# C-reactive protein and a helical minibinder: reading an interface one mutation at a time

The target is C-reactive protein, and the binder is a 91-residue minibinder.

Target sequence: MEKLLCFLVLTSLSHAFGQTDMSRKAFVFPKESDTSYVSLKAPLTKPLKAFTVCLHFYTELSSTRGYSIFSYATKRQDNEILIFWSKDIGYSFTVGGSEILFEVPEVTVAPVHICTSWESASGIVEFWVDGKPRVRKSLKKGYTVGAEASIILGQEQDSFGGNFEGSQSLVGDIGNVNMWDFVLSPDEINTIYLGGPFSPNVLNWRALKYEVQGEVFTKPQLWP

Starting binder sequence: GLSPSERNSIARAILRRIMSIERRYFSPSLSARSVRSFLRSFLRGRSAKVRRKLRALYYIARMVDSGEEISDEDLRYLEHALKVVERYRRR

The two are predicted to dock like this:
Amino acid sequence: MEKLLCFLVLTSLSHAFGQTDMSRKAFVFPKESDTSYVSLKAPLTKPLKAFTVCLHFYTELSSTRGYSIFSYATKRQDNEILIFWSKDIGYSFTVGGSEILFEVPEVTVAPVHICTSWESASGIVEFWVDGKPRVRKSLKKGYTVGAEASIILGQEQDSFGGNFEGSQSLVGDIGNVNMWDFVLSPDEINTIYLGGPFSPNVLNWRALKYEVQGEVFTKPQLWP
Amino acid sequence: GLSPSERNSIARAILRRIMSIERRYFSPSLSARSVRSFLRSFLRGRSAKVRRKLRALYYIARMVDSGEEISDEDLRYLEHALKVVERYRRR
């Protein structure tokens, strides 16, 4: 009890100074909303020629409707990177406004781990669900992802930093959001999935800079 | 609250409004098949964002055809889908 209270106080103080160690914590979006979100700050100075995003989330929405998992917008492309769930289909991955799908025929209500990557040189997309890779696909070969980003959890962006729709909002938990400016190897992804050490260089859950809007809570994560 | 029959009737009404948004689209009746045909026509040349926003429309039309219960979330989606179609309609 006192360790949890001390952690909540330290988390609040770190937030005031711009960084928080979110280890073993998740953001909780308790209800459908068009005003609740978390904005993440990344130290990006150059356009990205590659990236990897890994995260955990937990929701009961997947049989009910679609929702946004990870939204990265620039002033020129509001869906510069998007990870989205589409009801009756599966996961949607977007880079530079172009989308590919990774179908999921059976919906299971359980926490999910995702790692996804893209590289400009080949256009190759990798999409890993619960430590298992999907067949590689190709998208936007030669494109570069803009660095001046609005990165948002809980909402899908229809404009830079805004224009949300509650019918696409996440209801549930999300955490362990980490991002690299390069493609992780299969061994690195497996290490992350199994709880081993890693060092993100774009978004780091253990040194997270973020701002909260609306009704969002920080709670112990519900996955191992 | 709304009964399953009332939700189905509202869903059908919204689907009809959606399909009537562009005059060049022709459909003699409301069915999942006619909604799919509308979507093919409406989505031609559209961005991935517009396609994603309307992706569930066909599946809800199938639920209406099969007599499956339409949820309140499905109705809210249909209202938003109408706004999307109104926003992006060709004149």

Everything said here about structures and outcomes comes from computational models, not from laboratory measurement.

## Helix 3 and the target's acidic residues

What happens when K53, on the binder's helix 3, becomes a tyrosine? With K53Y, predicted binding is far weaker, so the starting design remains the current lead. The lysine forms salt bridges with the target's E156, D158 and E165 and hydrogen-bonds to Q168. The mutant has no reliably modelled pose, so there are no new contacts to read. A likely reason is that tyrosine brings an aromatic ring but no positive charge to a cluster of acids.

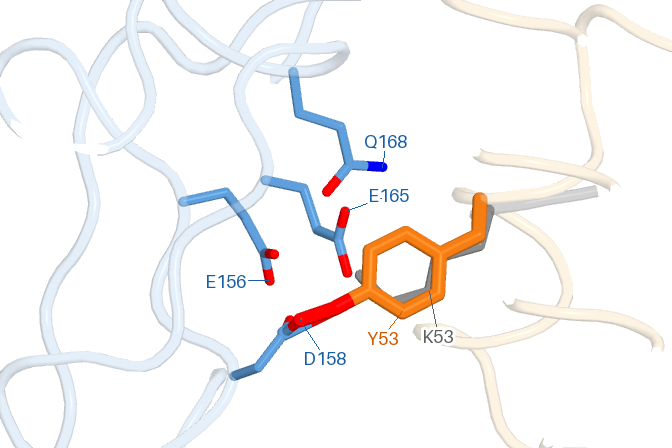
Close-up of K53Y, with the old side chain in gray, the new one in orange, and target residues E156, D158, E165 and Q168 in blue. Here and below, any dashes link polar atoms that lie close in one sampled model; only those that persist from model to model count as bonds in the text.

Can a large aromatic side chain on the same helix be cut back to almost nothing? Y59A tests this, and predicted affinity increases, making this mutant the current lead. That may seem odd, because Y59 packs against the target's I89 and A59 makes no lasting contact of its own. The binder's R52 also loses its packing on L82. The contacts therefore don't explain the gain; one possibility is that the smaller side chain relieves crowding.

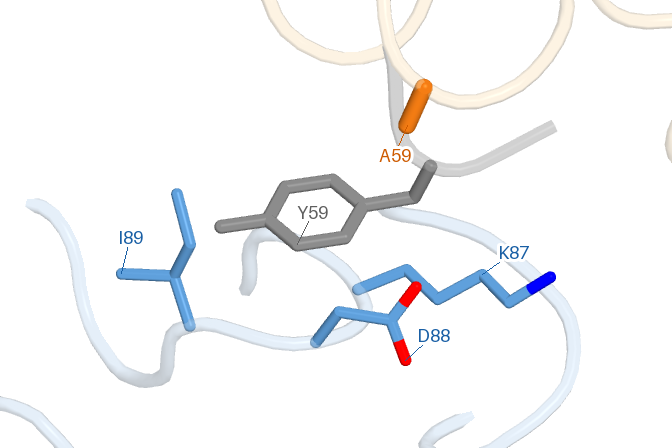
Close-up of Y59A, with target residues K87, D88 and I89.

If an aromatic ring is one way to replace K53, what about a small polar group? K53N is expected to hurt binding badly, and the current lead stays in place. In that lead, K53 bridges the target's E156 and D158. Asparagine is polar but uncharged, so it probably can't replace those salt bridges. Here too, the model gives no dependable pose for the mutant.

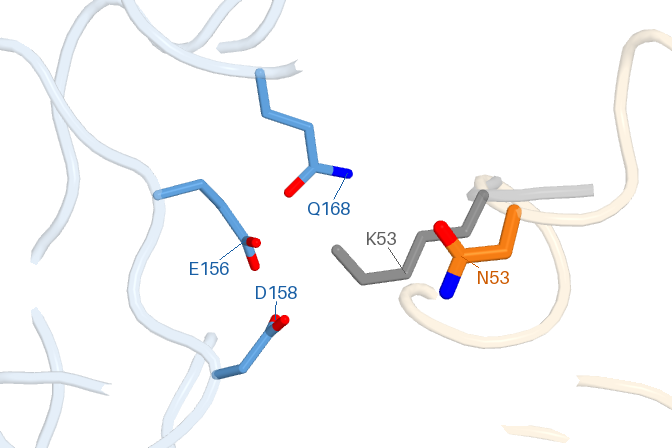
Close-up of K53N, with target residues E156, D158 and Q168.

Next door, R52 combines a positive charge with a long side chain. Does it need the charge? R52Q makes the design far less likely to bind, by the model, and it is not carried forward. R52 lies against the target's F84 while forming a salt bridge with E156. Glutamine can still hydrogen-bond, but it has no charge to offer E156, which plausibly accounts for much of the loss. The mutant's own contacts can't be modelled with confidence.

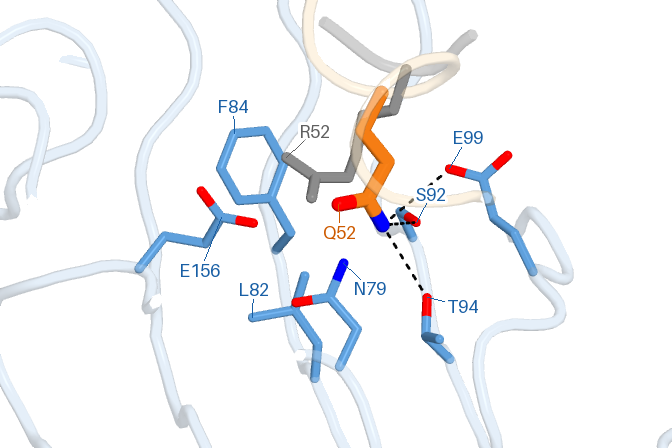
Close-up of R52Q, with target residues N79, L82, F84, S92, T94, E99 and E156.

Histidine is a ring that can sometimes carry a positive charge. Is that enough at position 53? K53H is predicted to impair binding severely, so the current lead is unchanged. The lysine's partners are again E156 and D158 on the target. Histidine is shorter and often neutral, which probably makes it a poor stand-in for a side chain that is reliably charged. No trustworthy pose emerges to show where it would go.

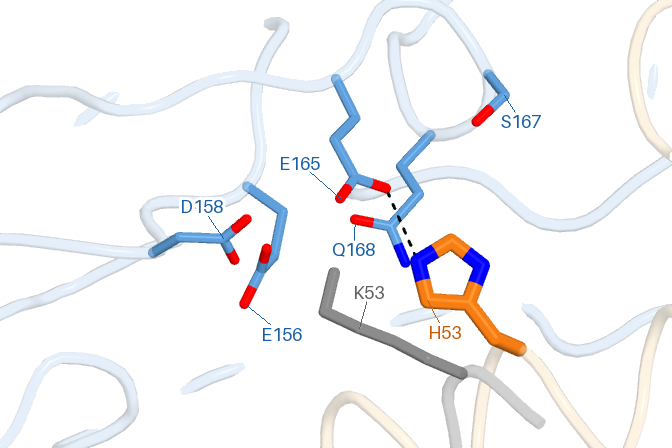
Close-up of K53H, with target residues E156, D158, E165, S167 and Q168.

## Helix 4 beside the E165–Q168 loop

Now move to helix 4, where H80 sits near another of the target's acids. Would a full positive charge suit the place, as in H80R? Predicted binding is weaker, and the current lead holds. H80 hydrogen-bonds to the target's E165 and S167 and packs on Q168. R80 keeps S167, through both a hydrogen bond and packing, but loses E165 and Q168. Despite the nearby acid, the added charge forms no modelled salt bridge, and the narrower set of contacts may explain the decline.

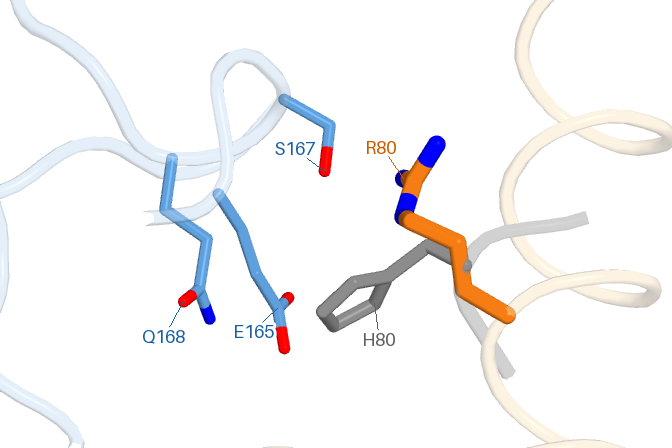
Close-up of H80R, with target residues E165, S167 and Q168.

What if three helix 3 positions change together: A48N, K53E and R55S? The predicted affinity of this mutant decreases drastically, and it is set aside. Beforehand, A48 lightly brushes the target's G97, S98 and E99, and K53 bridges E156 and D158. R55 hydrogen-bonds to S86, packs on I89 and bridges E99. K53E would put a negative charge among negative charges, a likely source of repulsion, but the shared result can't be divided among the three mutations. No confident arrangement is modelled for any of them.

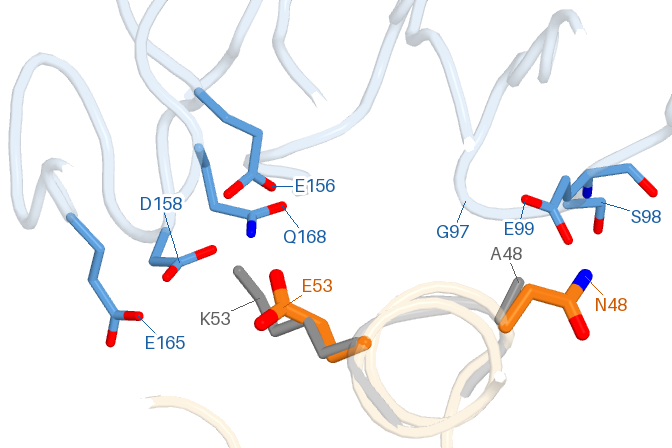
Close-up of A48N and K53E, with the mutant laid onto the earlier design's pose and target residues G97, S98, E99, E156, D158, E165 and Q168.

Consider another threesome: I60L and M63Q on helix 3, with H80W on helix 4. Together they are expected to help, and the mutant becomes the current lead. L60, like I60, makes no steady contact, while Q63 comes just within reach of the target's K87. W80 keeps the hydrogen bond to E165 and now packs on E165, S167 and Q168. Elsewhere, the binder's R52 gains contacts with N79, L82 and E99. Tryptophan's broad surface may well contribute, but these results don't isolate its share.

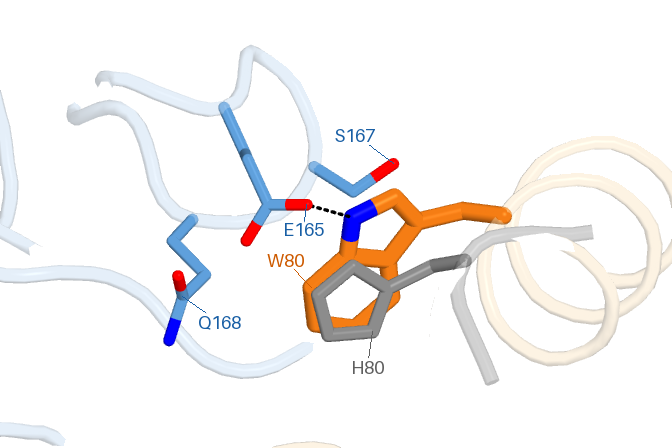
Close-up of H80W, with target residues E165, S167 and Q168.

## The T64 edge and the binder's outer faces

E73, also on helix 4, rests against the target's T64. Does it matter whether that side chain is charged or greasy? With E73L, the model predicts stronger binding, and the mutant is the new current lead. L73 still packs on T64, where leucine's nonpolar surface is probably a better match than a charged carboxylate. Other binder residues shift too: R55 now packs on S86, A56 on K87 and A59 on D88, while R87 gives up its salt bridge with D158.

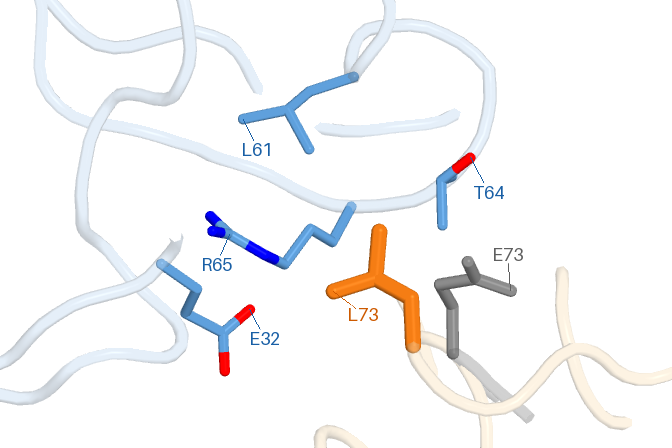
Close-up of E73L, with target residues E32, L61, T64 and R65.

Can mutations that never meet the target make any difference? N8R on helix 1 and R51Q on helix 3 are tried as a pair. The pair is predicted to improve binding, and this mutant takes over as the current lead. Neither position has a steady target contact before or after, so the interface offers no explanation. An effect on the binder's own folding or solubility is conceivable, but nothing here shows it, and neither mutation can claim the credit.

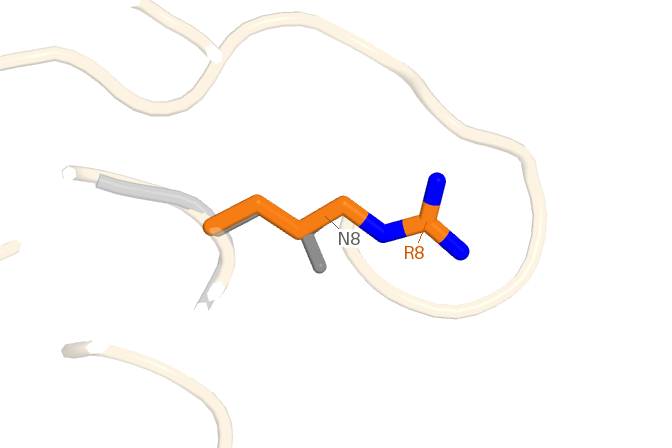
Close-up of N8R, where no target residue is close enough to be drawn.

## Position 80 revisited

With tryptophan now at position 80, how does arginine compare? W80R makes binding far less likely, by the model, and the current lead stands. W80 hydrogen-bonds to the target's E165 and packs on E165, S167 and Q168. The model can't place R80 reliably. As with H80R, a positive charge near E165 does not make up for the lost ring, which suggests that aromatic surface counts for more here than charge.

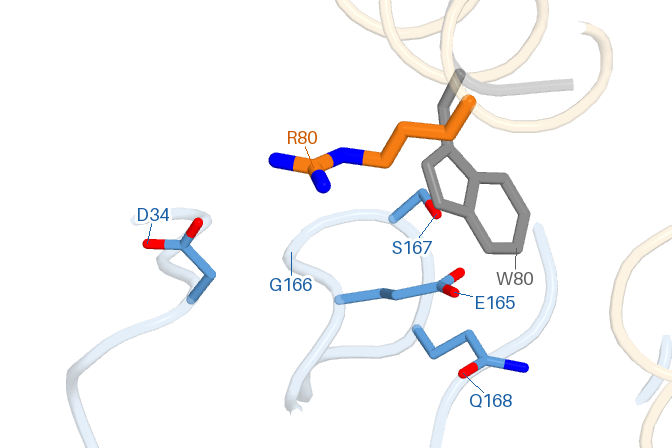
Close-up of W80R, with target residues D34, E165, G166, S167 and Q168.

Could a change on helix 1 alter that result? P4S is paired with W80R, and predicted binding again falls steeply, leaving the current lead as it was. P4 has no steady contact with the target, whereas W80 holds the E165–Q168 contacts just described. Since W80R alone brings a similarly large loss, P4S offers no sign of a rescue, and its own effect remains unknown. The pose is once more too uncertain to interpret.

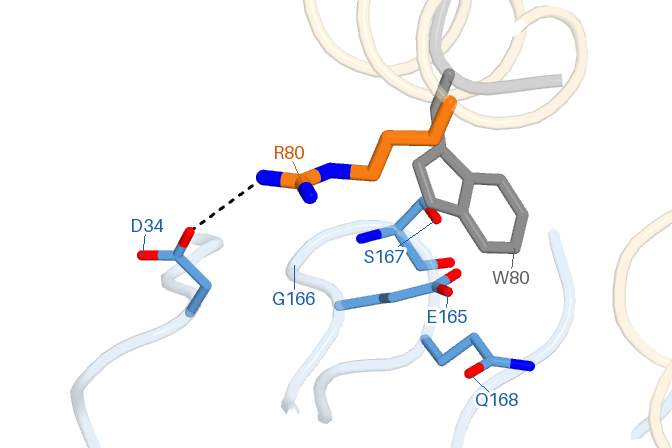
Close-up of W80R in the mutant that also carries P4S, with target residues D34, E165, G166, S167 and Q168.

## Helix 3 again, and its neighbor Y77

So far the replacements for K53 have lacked a dependable positive charge. What about K53R, which keeps one? Predicted affinity still decreases sharply, and the current lead is retained. K53 bridges the target's D158 and E165 and hydrogen-bonds to Q168, but R53 keeps only the D158 bridge. The binder's K49 picks up a bridge to D158, while R52 loses its hydrogen bond to T94. Arginine's bulkier, differently shaped head group probably fits this spot less well, even with the charge preserved.

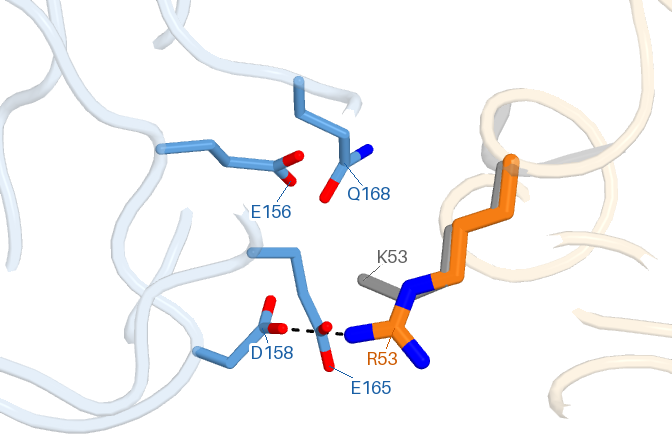
Close-up of K53R, with target residues E156, D158, E165 and Q168.

Does the same swap suit K49 when L60 also becomes larger? The mutant with K49R and L60W is expected to bind much more weakly, so it isn't carried forward. K49 forms a salt bridge with the target's D78, and L60 only grazes K87. K49R preserves the charge while L60W adds considerable bulk, so crowding from the tryptophan is a reasonable suspicion. Without separate tests, and with no dependable pose, it stays a suspicion.

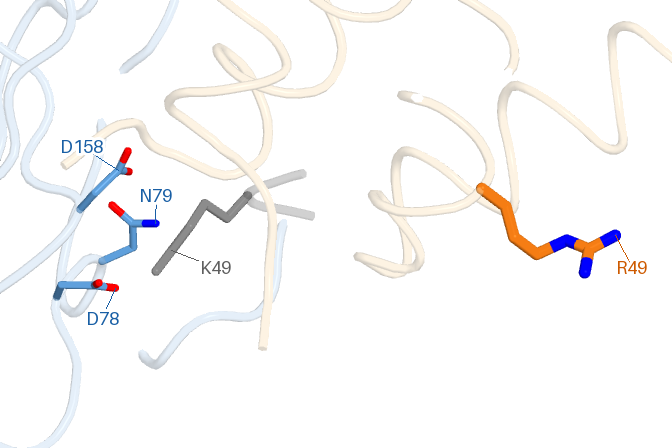
Close-up of K49R, with the mutant laid onto the earlier design's pose and target residues D78, N79 and D158.

Finally, Y77 on helix 4 lies at the margin of the interface. Does a residue with such slight contacts matter? Y77K is predicted to impair binding severely, and the current lead remains. Y77 lightly touches the target's R65 and S167. A lysine would bring a positive charge close to positively charged R65, so repulsion is a plausible cause, although the mutant's pose is too uncertain to confirm it.

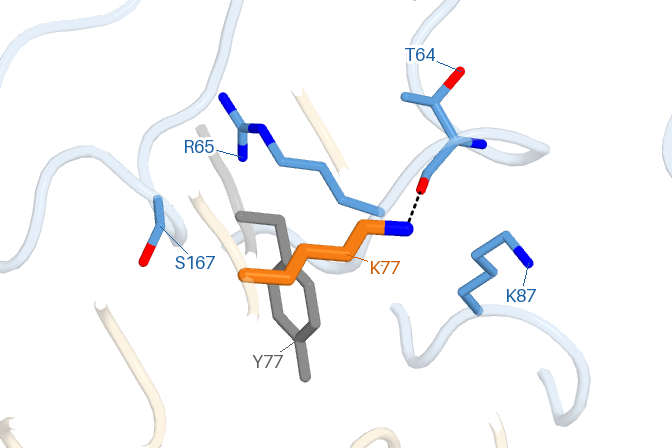
Close-up of Y77K, with target residues T64, R65, K87 and S167.

The best design overall is therefore the mutant that added N8R and R51Q to the earlier gains. By the model, it is far more likely to bind than the starting design.

Final binder sequence: GLSPSERRSIARAILRRIMSIERRYFSPSLSARSVRSFLRSFLRGRSAKVQRKLRALYALARQVDSGEEISDLDLRYLEWALKVVERYRRR

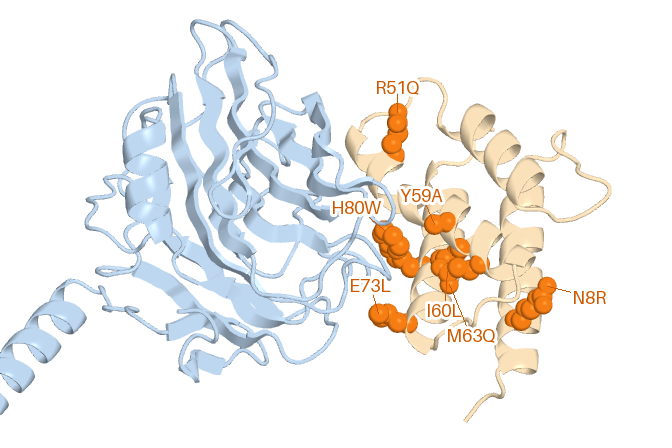
The whole final complex, with the target in pale blue, the binder in pale orange, and side chains that differ from the start shown as orange spheres.

## What this target wants from a binder

The predictions favor a positively charged helix 3 facing the target's acids. Position 53 is the most exacting: lysine outperforms tyrosine, asparagine, histidine and even arginine, while glutamate was tried only alongside other changes. Position 52 favors arginine over glutamine, pairing charge for E99 and E156 with packing on L82 and F84. R55 and K49 also form salt bridges, with E99 and D78, but their mutations came in combinations, so their individual importance is less certain. At position 59, small alanine is favored over tyrosine.

Helix 4 asks for something different. Position 80 favors an aromatic side chain beside E165, S167 and Q168; arginine does worse than either histidine or tryptophan, though the step from histidine to tryptophan was never tested alone. Position 73 favors greasy leucine over glutamate against T64, and position 77 favors tyrosine over lysine near R65.

What should be avoided? The predictions warn against removing positive charge at positions 52 and 53, and against assuming that any positive side chain will do. They also caution against adding charge at positions 77 and 80 simply because the contacts look light or an acid is nearby. Whether the final design truly binds remains unknown.